# Substitutions in a minibinder against a bacterial acyltransferase

Target, a bacterial acyltransferase or one domain of it: MKVSPIRKNAKLRPWLWPIRLIGKFWKSPIPPGLWIVNKFFQSVLDINNDIPWMVHFTSRVTGNIEIGENVWKSFAISGGCYIQGINGVKIGDNTIFGPGVKIISANHSKGNIEFHENGKSIVIGKNCWIGANVTILPEVQLGDNVVVAANSVVTKSCSSNLIIGGIPAKILKENR

Starting minibinder, 80 residues: DQQLRMYIRLDKTLIRQMKGWKRQEERRLRRLKAEYEATGSEELARKVNRSEDIVEGFEAVIEIMRIFLRNSQIQLAAAQ

The predicted pose of the binder on its target:
Amino acid sequence: MKVSPIRKNAKLRPWLWPIRLIGKFWKSPIPPGLWIVNKFFQSVLDINNDIPWMVHFTSRVTGNIEIGENVWKSFAISGGCYIQGINGVKIGDNTIFGPGVKIISANHSKGNIEFHENGKSIVIGKNCWIGANVTILPEVQLGDNVVVAANSVVTKSCSSNLIIGGIPAKILKENR
Amino acid sequence: DQQLRMYIRLDKTLIRQMKGWKRQEERRLRRLKAEYEATGSEELARKVNRSEDIVEGFEAVIEIMRIFLRNSQIQLAAAQ
Repeated sequence: MKVSPIRKNAKLRPWLWPIRLIGKFWKSPIPPGLWIVNKFFQSVLDINNDIPWMVHFTSRVTGNIEIGENVWKSFAISGGCYIQGINGVKIGDNTIFGPGVKIISANHSKGNIEFHENGKSIVIGKNCWIGANVTILPEVQLGDNVVVAANSVVTKSCSSNLIIGGIPAKILKENR
Repeated sequence: DQQLRMYIRLDKTLIRQMKGWKRQEERRLRRLKAEYEATGSEELARKVNRSEDIVEGFEAVIEIMRIFLRNSQIQLAAAQ
């Protein structure tokens, strides 16, 4: 038996007072409106509910994902992402990624769409900045302190301290 | 200031999206109720109850977000 706890109603002024102050005391890096929507989708609608950190309600995350410190913030804020960890995805501390990022750890097998190719996990190092709408393909290993320009397609691994970009991504310069 | 303007724009967009999804679930609820009335299925009764809870959840979140939006608007006006 379920009891409906919330009624759409007239003014409940005392109950509204703490909510009116929430913007003043809000300390999370996640905007309050986004926070409640993300929580509703993940906890009530069971979208991305197998991920133990907050995920933007428009993103889809699946498979084996390991993240370092502060990486969860990008998952919560950056919408439109598709992050597929069938072969594993590891993202190092303090790496940030923008909206629309695709991280694809496994492709479908040739000749059989129901199966995925086995392969190495994707690894993204610490302190990287993955621009909006970047696609990272299977087996890519990125070092630390790598910047990937927005809209790039990363097909090859690269070492630390680089700025890469393009389709396919190429080394553009050092990231000092 | 700019953070408050961003919150206001974001909240308006989210409220619009939530209302759309609530209407979609309300259509699903009506279909489930019709099937339940036709069959009396216990499985369908559970689905109806869950869909009613989801609709109520959308309503609650929309109302909380209207409060967030109003708070941001008041704070922005006070800062001008």

Every structure and binding change described here is computed, with none measured in the lab.

The site is a largely hydrophobic surface built around target Pro31, Pro32, Gly33, Ile36, Val37, Phe40, Phe41 and Phe57, with Arg20 and Asp46 offering charge. The binder meets it with two helices. The first presents Tyr7, Leu10, Leu14, Met18 and Trp21, while the second presents Ile54, Phe58, Val61, Met65 and Phe68, among others.

Each round makes substitutions in the binder and compares the variant with the reference, meaning the best design so far.

## Round 1: leucine 14 to arginine, tryptophan 21 to methionine

This pair is expected to hurt badly. On the first helix, Leu14 rests against target Val37 and Phe57, and Trp21 against target Phe41 and Phe57. The variant cannot be placed reliably on the target. Burying a charge and removing an aromatic ring are both plausible costs, but their effects cannot be separated. The starting design remains the reference.

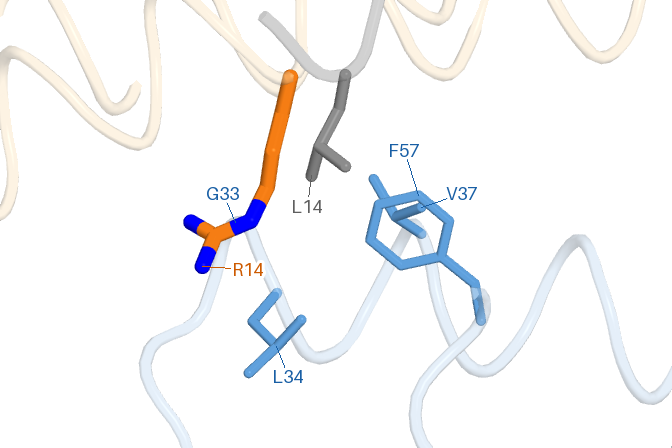
Leucine 14 to arginine, with the old side chain gray, the new one orange, and target Gly33, Leu34, Val37 and Phe57 blue. In every panel, a dashed line is a polar contact in that particular model; the description keeps to bonds found in a majority of the models.

## Round 2: isoleucine 67 to methionine, phenylalanine 68 to isoleucine

The result is computed to be neutral, so the reference stands. On the second helix, position 67 trades target Ile19 for Arg20. Phe68 spans target Ile19, Ile22, Pro32, Gly33 and Ile36, whereas Ile68 reaches only Pro32. A smaller hydrophobic side chain seems adequate here, at least alongside Met67.

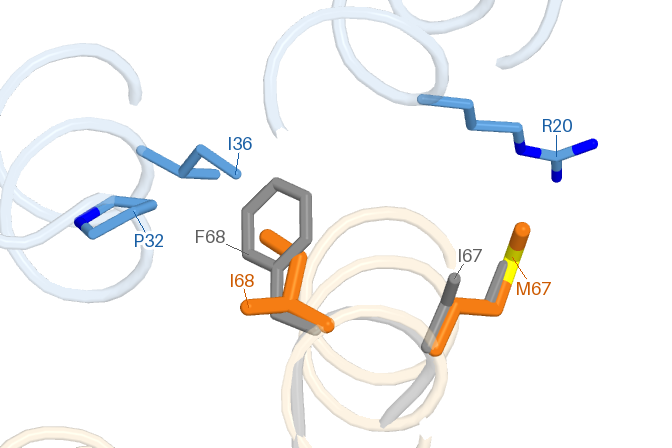
Isoleucine 67 to methionine and phenylalanine 68 to isoleucine, with target Arg20, Pro32 and Ile36.

## Round 3: glutamate 59 to alanine

Predicted binding is essentially unchanged, and the substitution is set aside. Neither side chain at this second-helix position touches the target consistently, which may be why the charge matters little. Elsewhere, binder Tyr36 picks up target Ile6 without evident benefit.

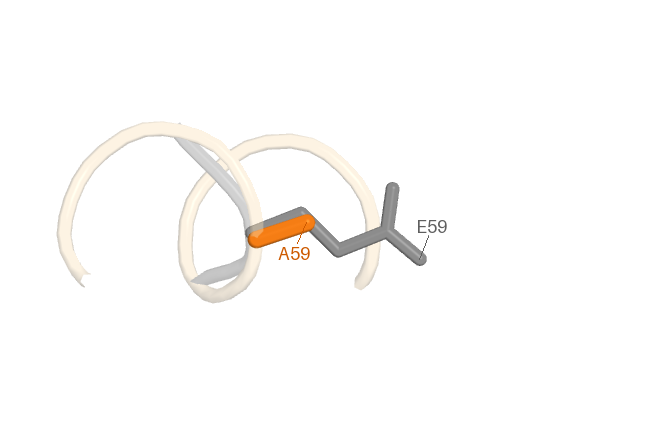
Glutamate 59 to alanine, with no target residue near enough to draw.

## Round 4: methionine 18 to glutamate, asparagine 71 to arginine

Together these give a large predicted loss and are dropped. Met18, on the first helix, lies against target Val37 and Phe40. Asn71, on the second, hydrogen-bonds to the backbone of target Ile19 and touches Arg20. No dependable complex emerges for the variant. A carboxylate among hydrophobic groups could be responsible, as could a positive charge beside target Arg20.

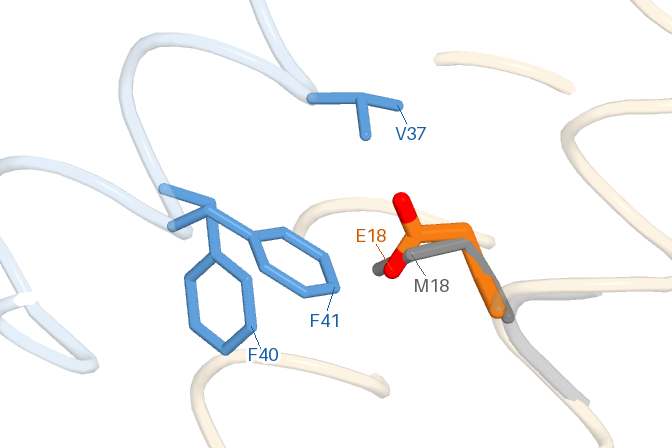
Methionine 18 to glutamate, with target Val37, Phe40 and Phe41.

## Round 5: valine 61 to tyrosine, phenylalanine 68 to arginine

The combination is computed to be strongly unfavorable, and the reference is kept. Val61 fits against target Ile36 and Phe40, while Phe68 covers the patch around target Pro32. The variant's placement is uncertain. Tyrosine may crowd a space suited to valine, or arginine may lose its surrounding water without finding a polar partner.

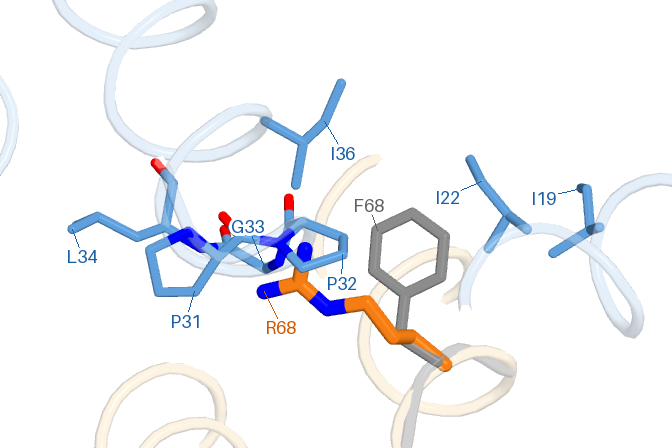
Phenylalanine 68 to arginine, with target residues including Ile19, Ile22, Pro32 and Ile36.

## Round 6: isoleucine 74 to glutamate

This is a predicted gain, and Glu74 enters the reference. Neither residue, near the end of the second helix, has a stable target contact, and binder Phe68 loses its contact with target Ile22. The contacts do not explain the gain, although glutamate generally suits an exposed helix surface better than isoleucine.

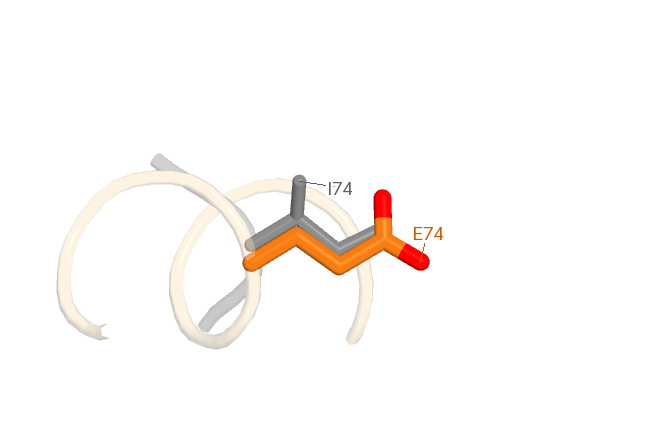
Isoleucine 74 to glutamate, with no target residue within drawing range.

## Round 7: methionine 18 to lysine, arginine 50 to valine

These substitutions are expected to hurt severely, and neither is kept. Lysine puts a charge at Met18's hydrophobic contact. On the second helix, valine cannot reproduce Arg50's salt bridge to target Asp46 or its hydrogen bond to the backbone of target Val44. The variant has no trustworthy bound arrangement, and either change could be the cause.

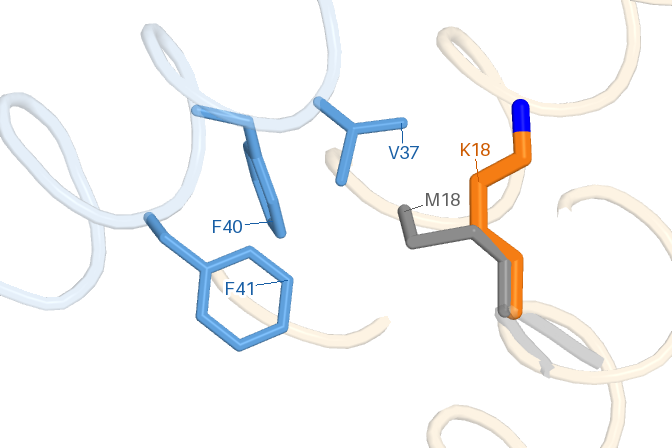
Methionine 18 to lysine, with target Val37, Phe40 and Phe41.

## Round 8: glutamate 56 to aspartate

The computed effect is negligible, leaving the reference as it is. Glu56, on the second helix, touches target Ala10, while the shorter Asp56 only grazes target Ser4. Binder Phe68 regains target Ile22. Shortening the side chain while keeping its charge appears to make little difference by itself.

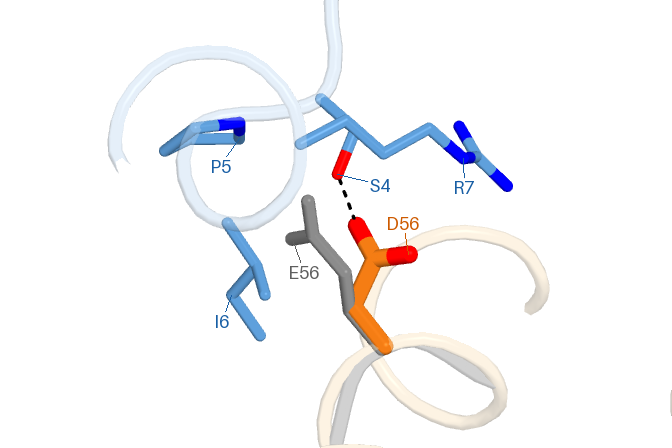
Glutamate 56 to aspartate, with target Ser4, Pro5, Ile6 and Arg7.

## Round 9: tryptophan 21 to tyrosine, glutamate 56 to aspartate

The pair is computed to be favorable, and both substitutions are carried forward. Tyr21 keeps target Phe41 but gives up Phe57, and position 56 moves from target Ala10 to Lys11. Binder Met18 exchanges target Phe40 for Phe41 and Phe57, binder Phe58 gains target Phe41, and binder Met65 loses target Ile36 and Val37.

The smaller ring may let its neighbors settle differently around the target's phenylalanines. Since Asp56 alone is neutral, the gain probably involves Tyr21, though it may need both changes.

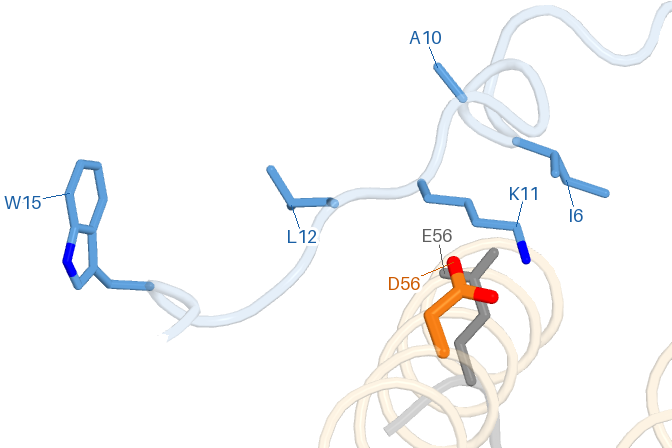
Glutamate 56 to aspartate, with target residues including Ala10, Lys11 and Trp15.

## Round 10: methionine 18 to aspartate

A large predicted loss follows, so Met18 stays. It now nestles among target Val37, Phe41 and Phe57, while the aspartate variant finds no convincing fit. This round isolates position 18. Together with the glutamate and lysine pairs, it suggests that this patch accommodates a flexible hydrophobic chain much better than a charge.

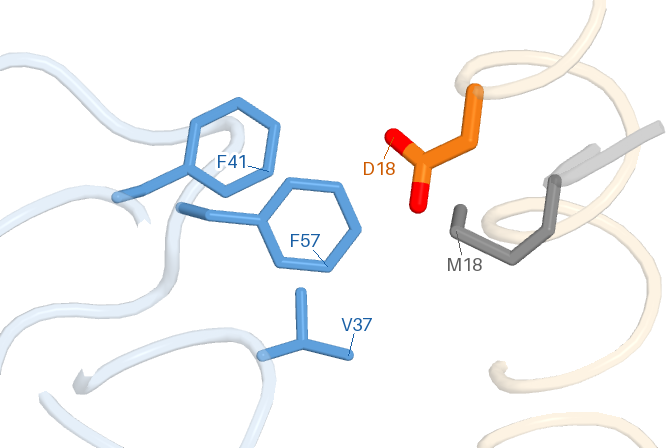
Methionine 18 to aspartate, with target Val37, Phe41 and Phe57.

## Round 11: leucine 14 to tyrosine

This substitution is expected to hurt considerably and is discarded. In the reference, Leu14 touches target Gly33, Leu34 and Phe57. Tyr14 retains the latter two but loses Gly33. That small difference hardly explains the size of the loss, though a rigid ring with a hydroxyl may fit poorly in space suited to leucine.

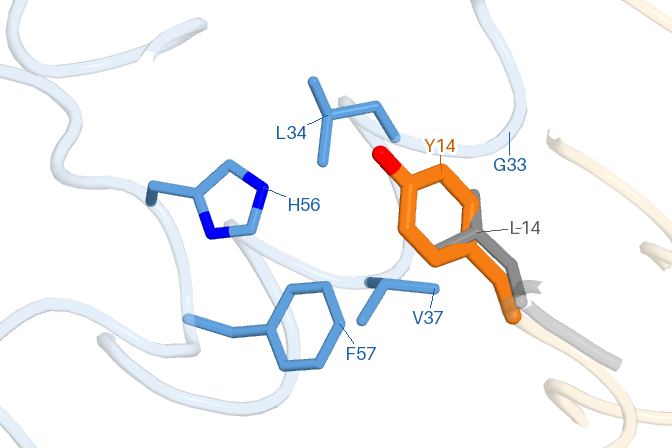
Leucine 14 to tyrosine, with target residues including Gly33, Leu34 and Phe57.

## Round 12: asparagine 49 to aspartate

No real change is predicted, and Asn49 is retained. From the second helix it hydrogen-bonds to the backbone of target Pro5 and Arg7, whereas Asp49 merely brushes target Lys2. Bonds to this loop may be worth little because water can replace them.

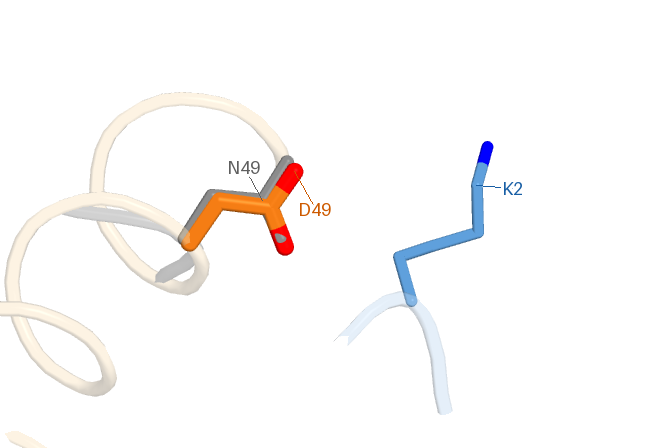
Asparagine 49 to aspartate, with target Lys2.

## Round 13: methionine 65 to leucine

Leucine is expected to help, and this variant becomes the reference. Met65, on the second helix, contacts only target Gly33, while Leu65 also reaches Val37. Other contacts appear too: binder Met6 with target Pro31, binder Leu14 with target Val37, and binder Ile64 with target Ile36. The branched, less flexible side chain may seat both helices more snugly.

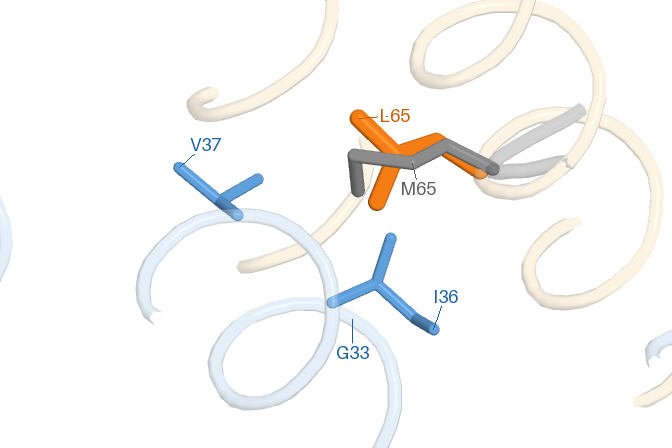
Methionine 65 to leucine, with target Gly33, Ile36 and Val37.

## Round 14: tyrosine 36 to leucine

The variant is computed to be on a par with the reference and is not adopted. Binder Tyr36, on the first helix, leans on target Val3 and Ile6, but Leu36 has no lasting partner. The binder shifts, bringing its Gln17 to target Phe57 and its Phe68 to target Ile22, which may compensate.

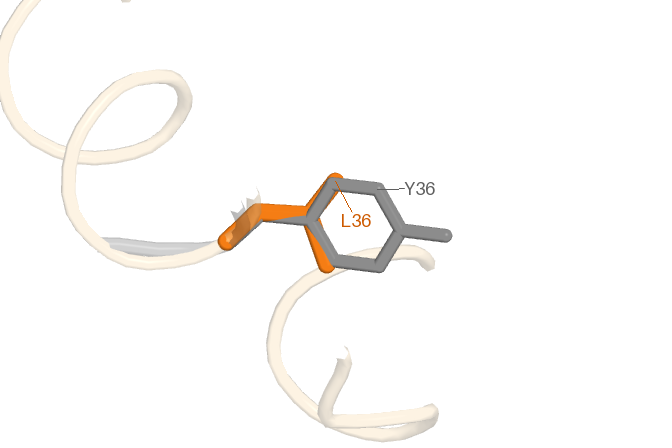
Tyrosine 36 to leucine, with no target residue close enough to show.

## Round 15: tyrosine 21 to leucine

This is expected neither to help nor to hurt, so Tyr21 remains. In the current reference it touches both target Phe41 and Phe57, while Leu21 keeps only Phe41. Elsewhere, binder Ile67 gains target Leu16, and binder Asn71 hydrogen-bonds to the backbone of target Arg20. An aromatic ring seems dispensable at position 21.

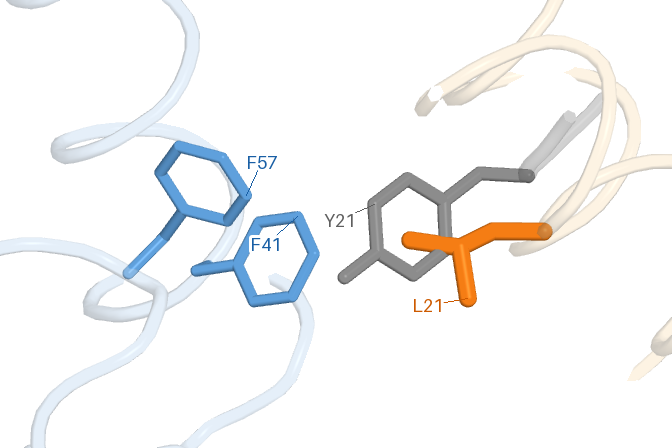
Tyrosine 21 to leucine, with target Phe41 and Phe57.

## Round 16: aspartate 56 to asparagine, isoleucine 67 to methionine

Predicted binding stays level, and the reference holds. Asp56 skims target Asn9 and Ala10, and Ile67 lies against target Arg20. Neither replacement keeps a consistent contact, suggesting that both positions are peripheral.

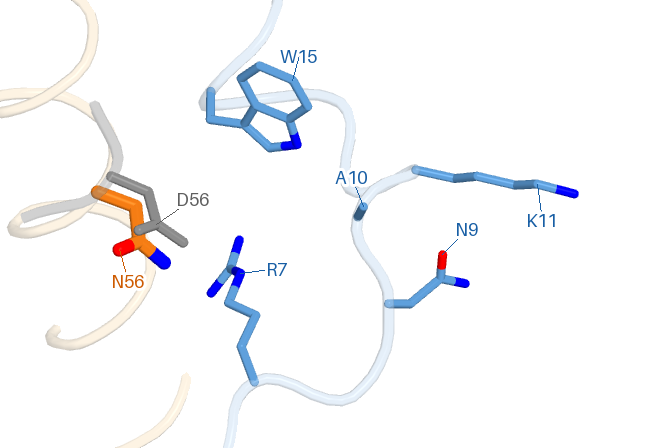
Aspartate 56 to asparagine, with target residues including Asn9, Ala10 and Lys11.

## Round 17: aspartate 56 to tryptophan

The substitution is computed to be neutral and is left out. Trp56 rests on target Arg13, replacing aspartate's faint contacts with target Asn9 and Ala10. There is apparently room for a large ring, but little to gain from it.

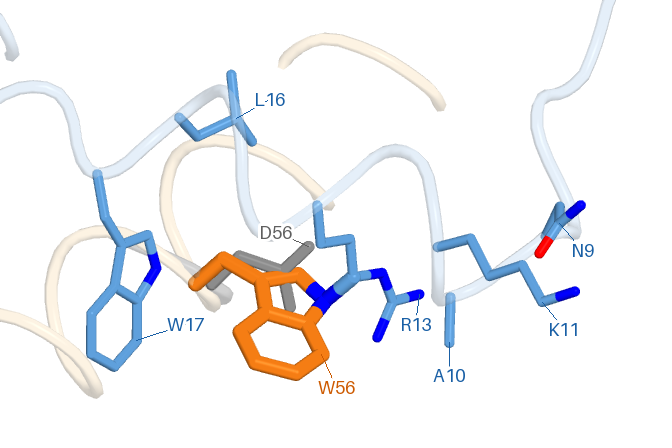
Aspartate 56 to tryptophan, with target residues including Asn9, Ala10 and Arg13.

## The final design

The best design is the reference from round 13, a large predicted gain over the start. It carries tryptophan 21 to tyrosine, glutamate 56 to aspartate, methionine 65 to leucine and isoleucine 74 to glutamate.

Final sequence: DQQLRMYIRLDKTLIRQMKGYKRQEERRLRRLKAEYEATGSEELARKVNRSEDIVDGFEAVIEILRIFLRNSQEQLAAAQ

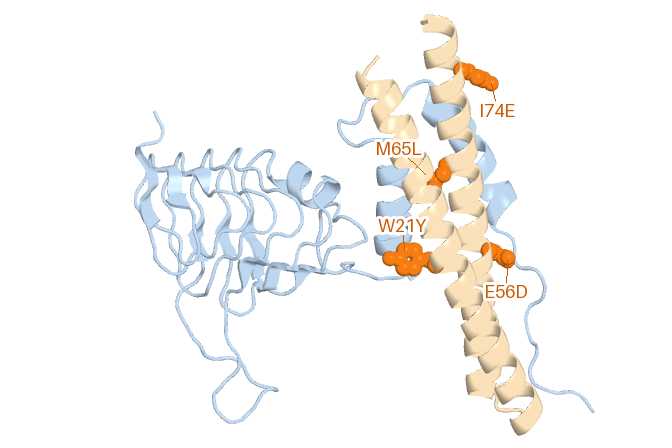
The final complex, with the target pale blue, the binder pale orange and side chains that differ from the start as orange spheres.

## What this target wants from a binder

The predictions favor a closely fitted hydrophobic face over target Gly33, Val37, Phe41 and Phe57. On the binder, that means leucine at 14, methionine at 18 and leucine rather than methionine at 65. Position 21 accepts tyrosine or leucine. Binder Tyr7, Leu10, Ile54, Phe58, Val61, Ile64 and Phe68 extend this face, although none is tested alone.

Binder positions 36, 49, 56, 59 and 67 tolerate the replacements tried. Glutamate is favored over isoleucine at 74, away from direct contact.

The clearest things to avoid, by these predictions, are a charge at binder position 18 and tyrosine at 14. Arginine at 14, 68 or 71, methionine at 21, tyrosine at 61 and valine at 50 also warrant caution, but each appears only within an unfavorable pair.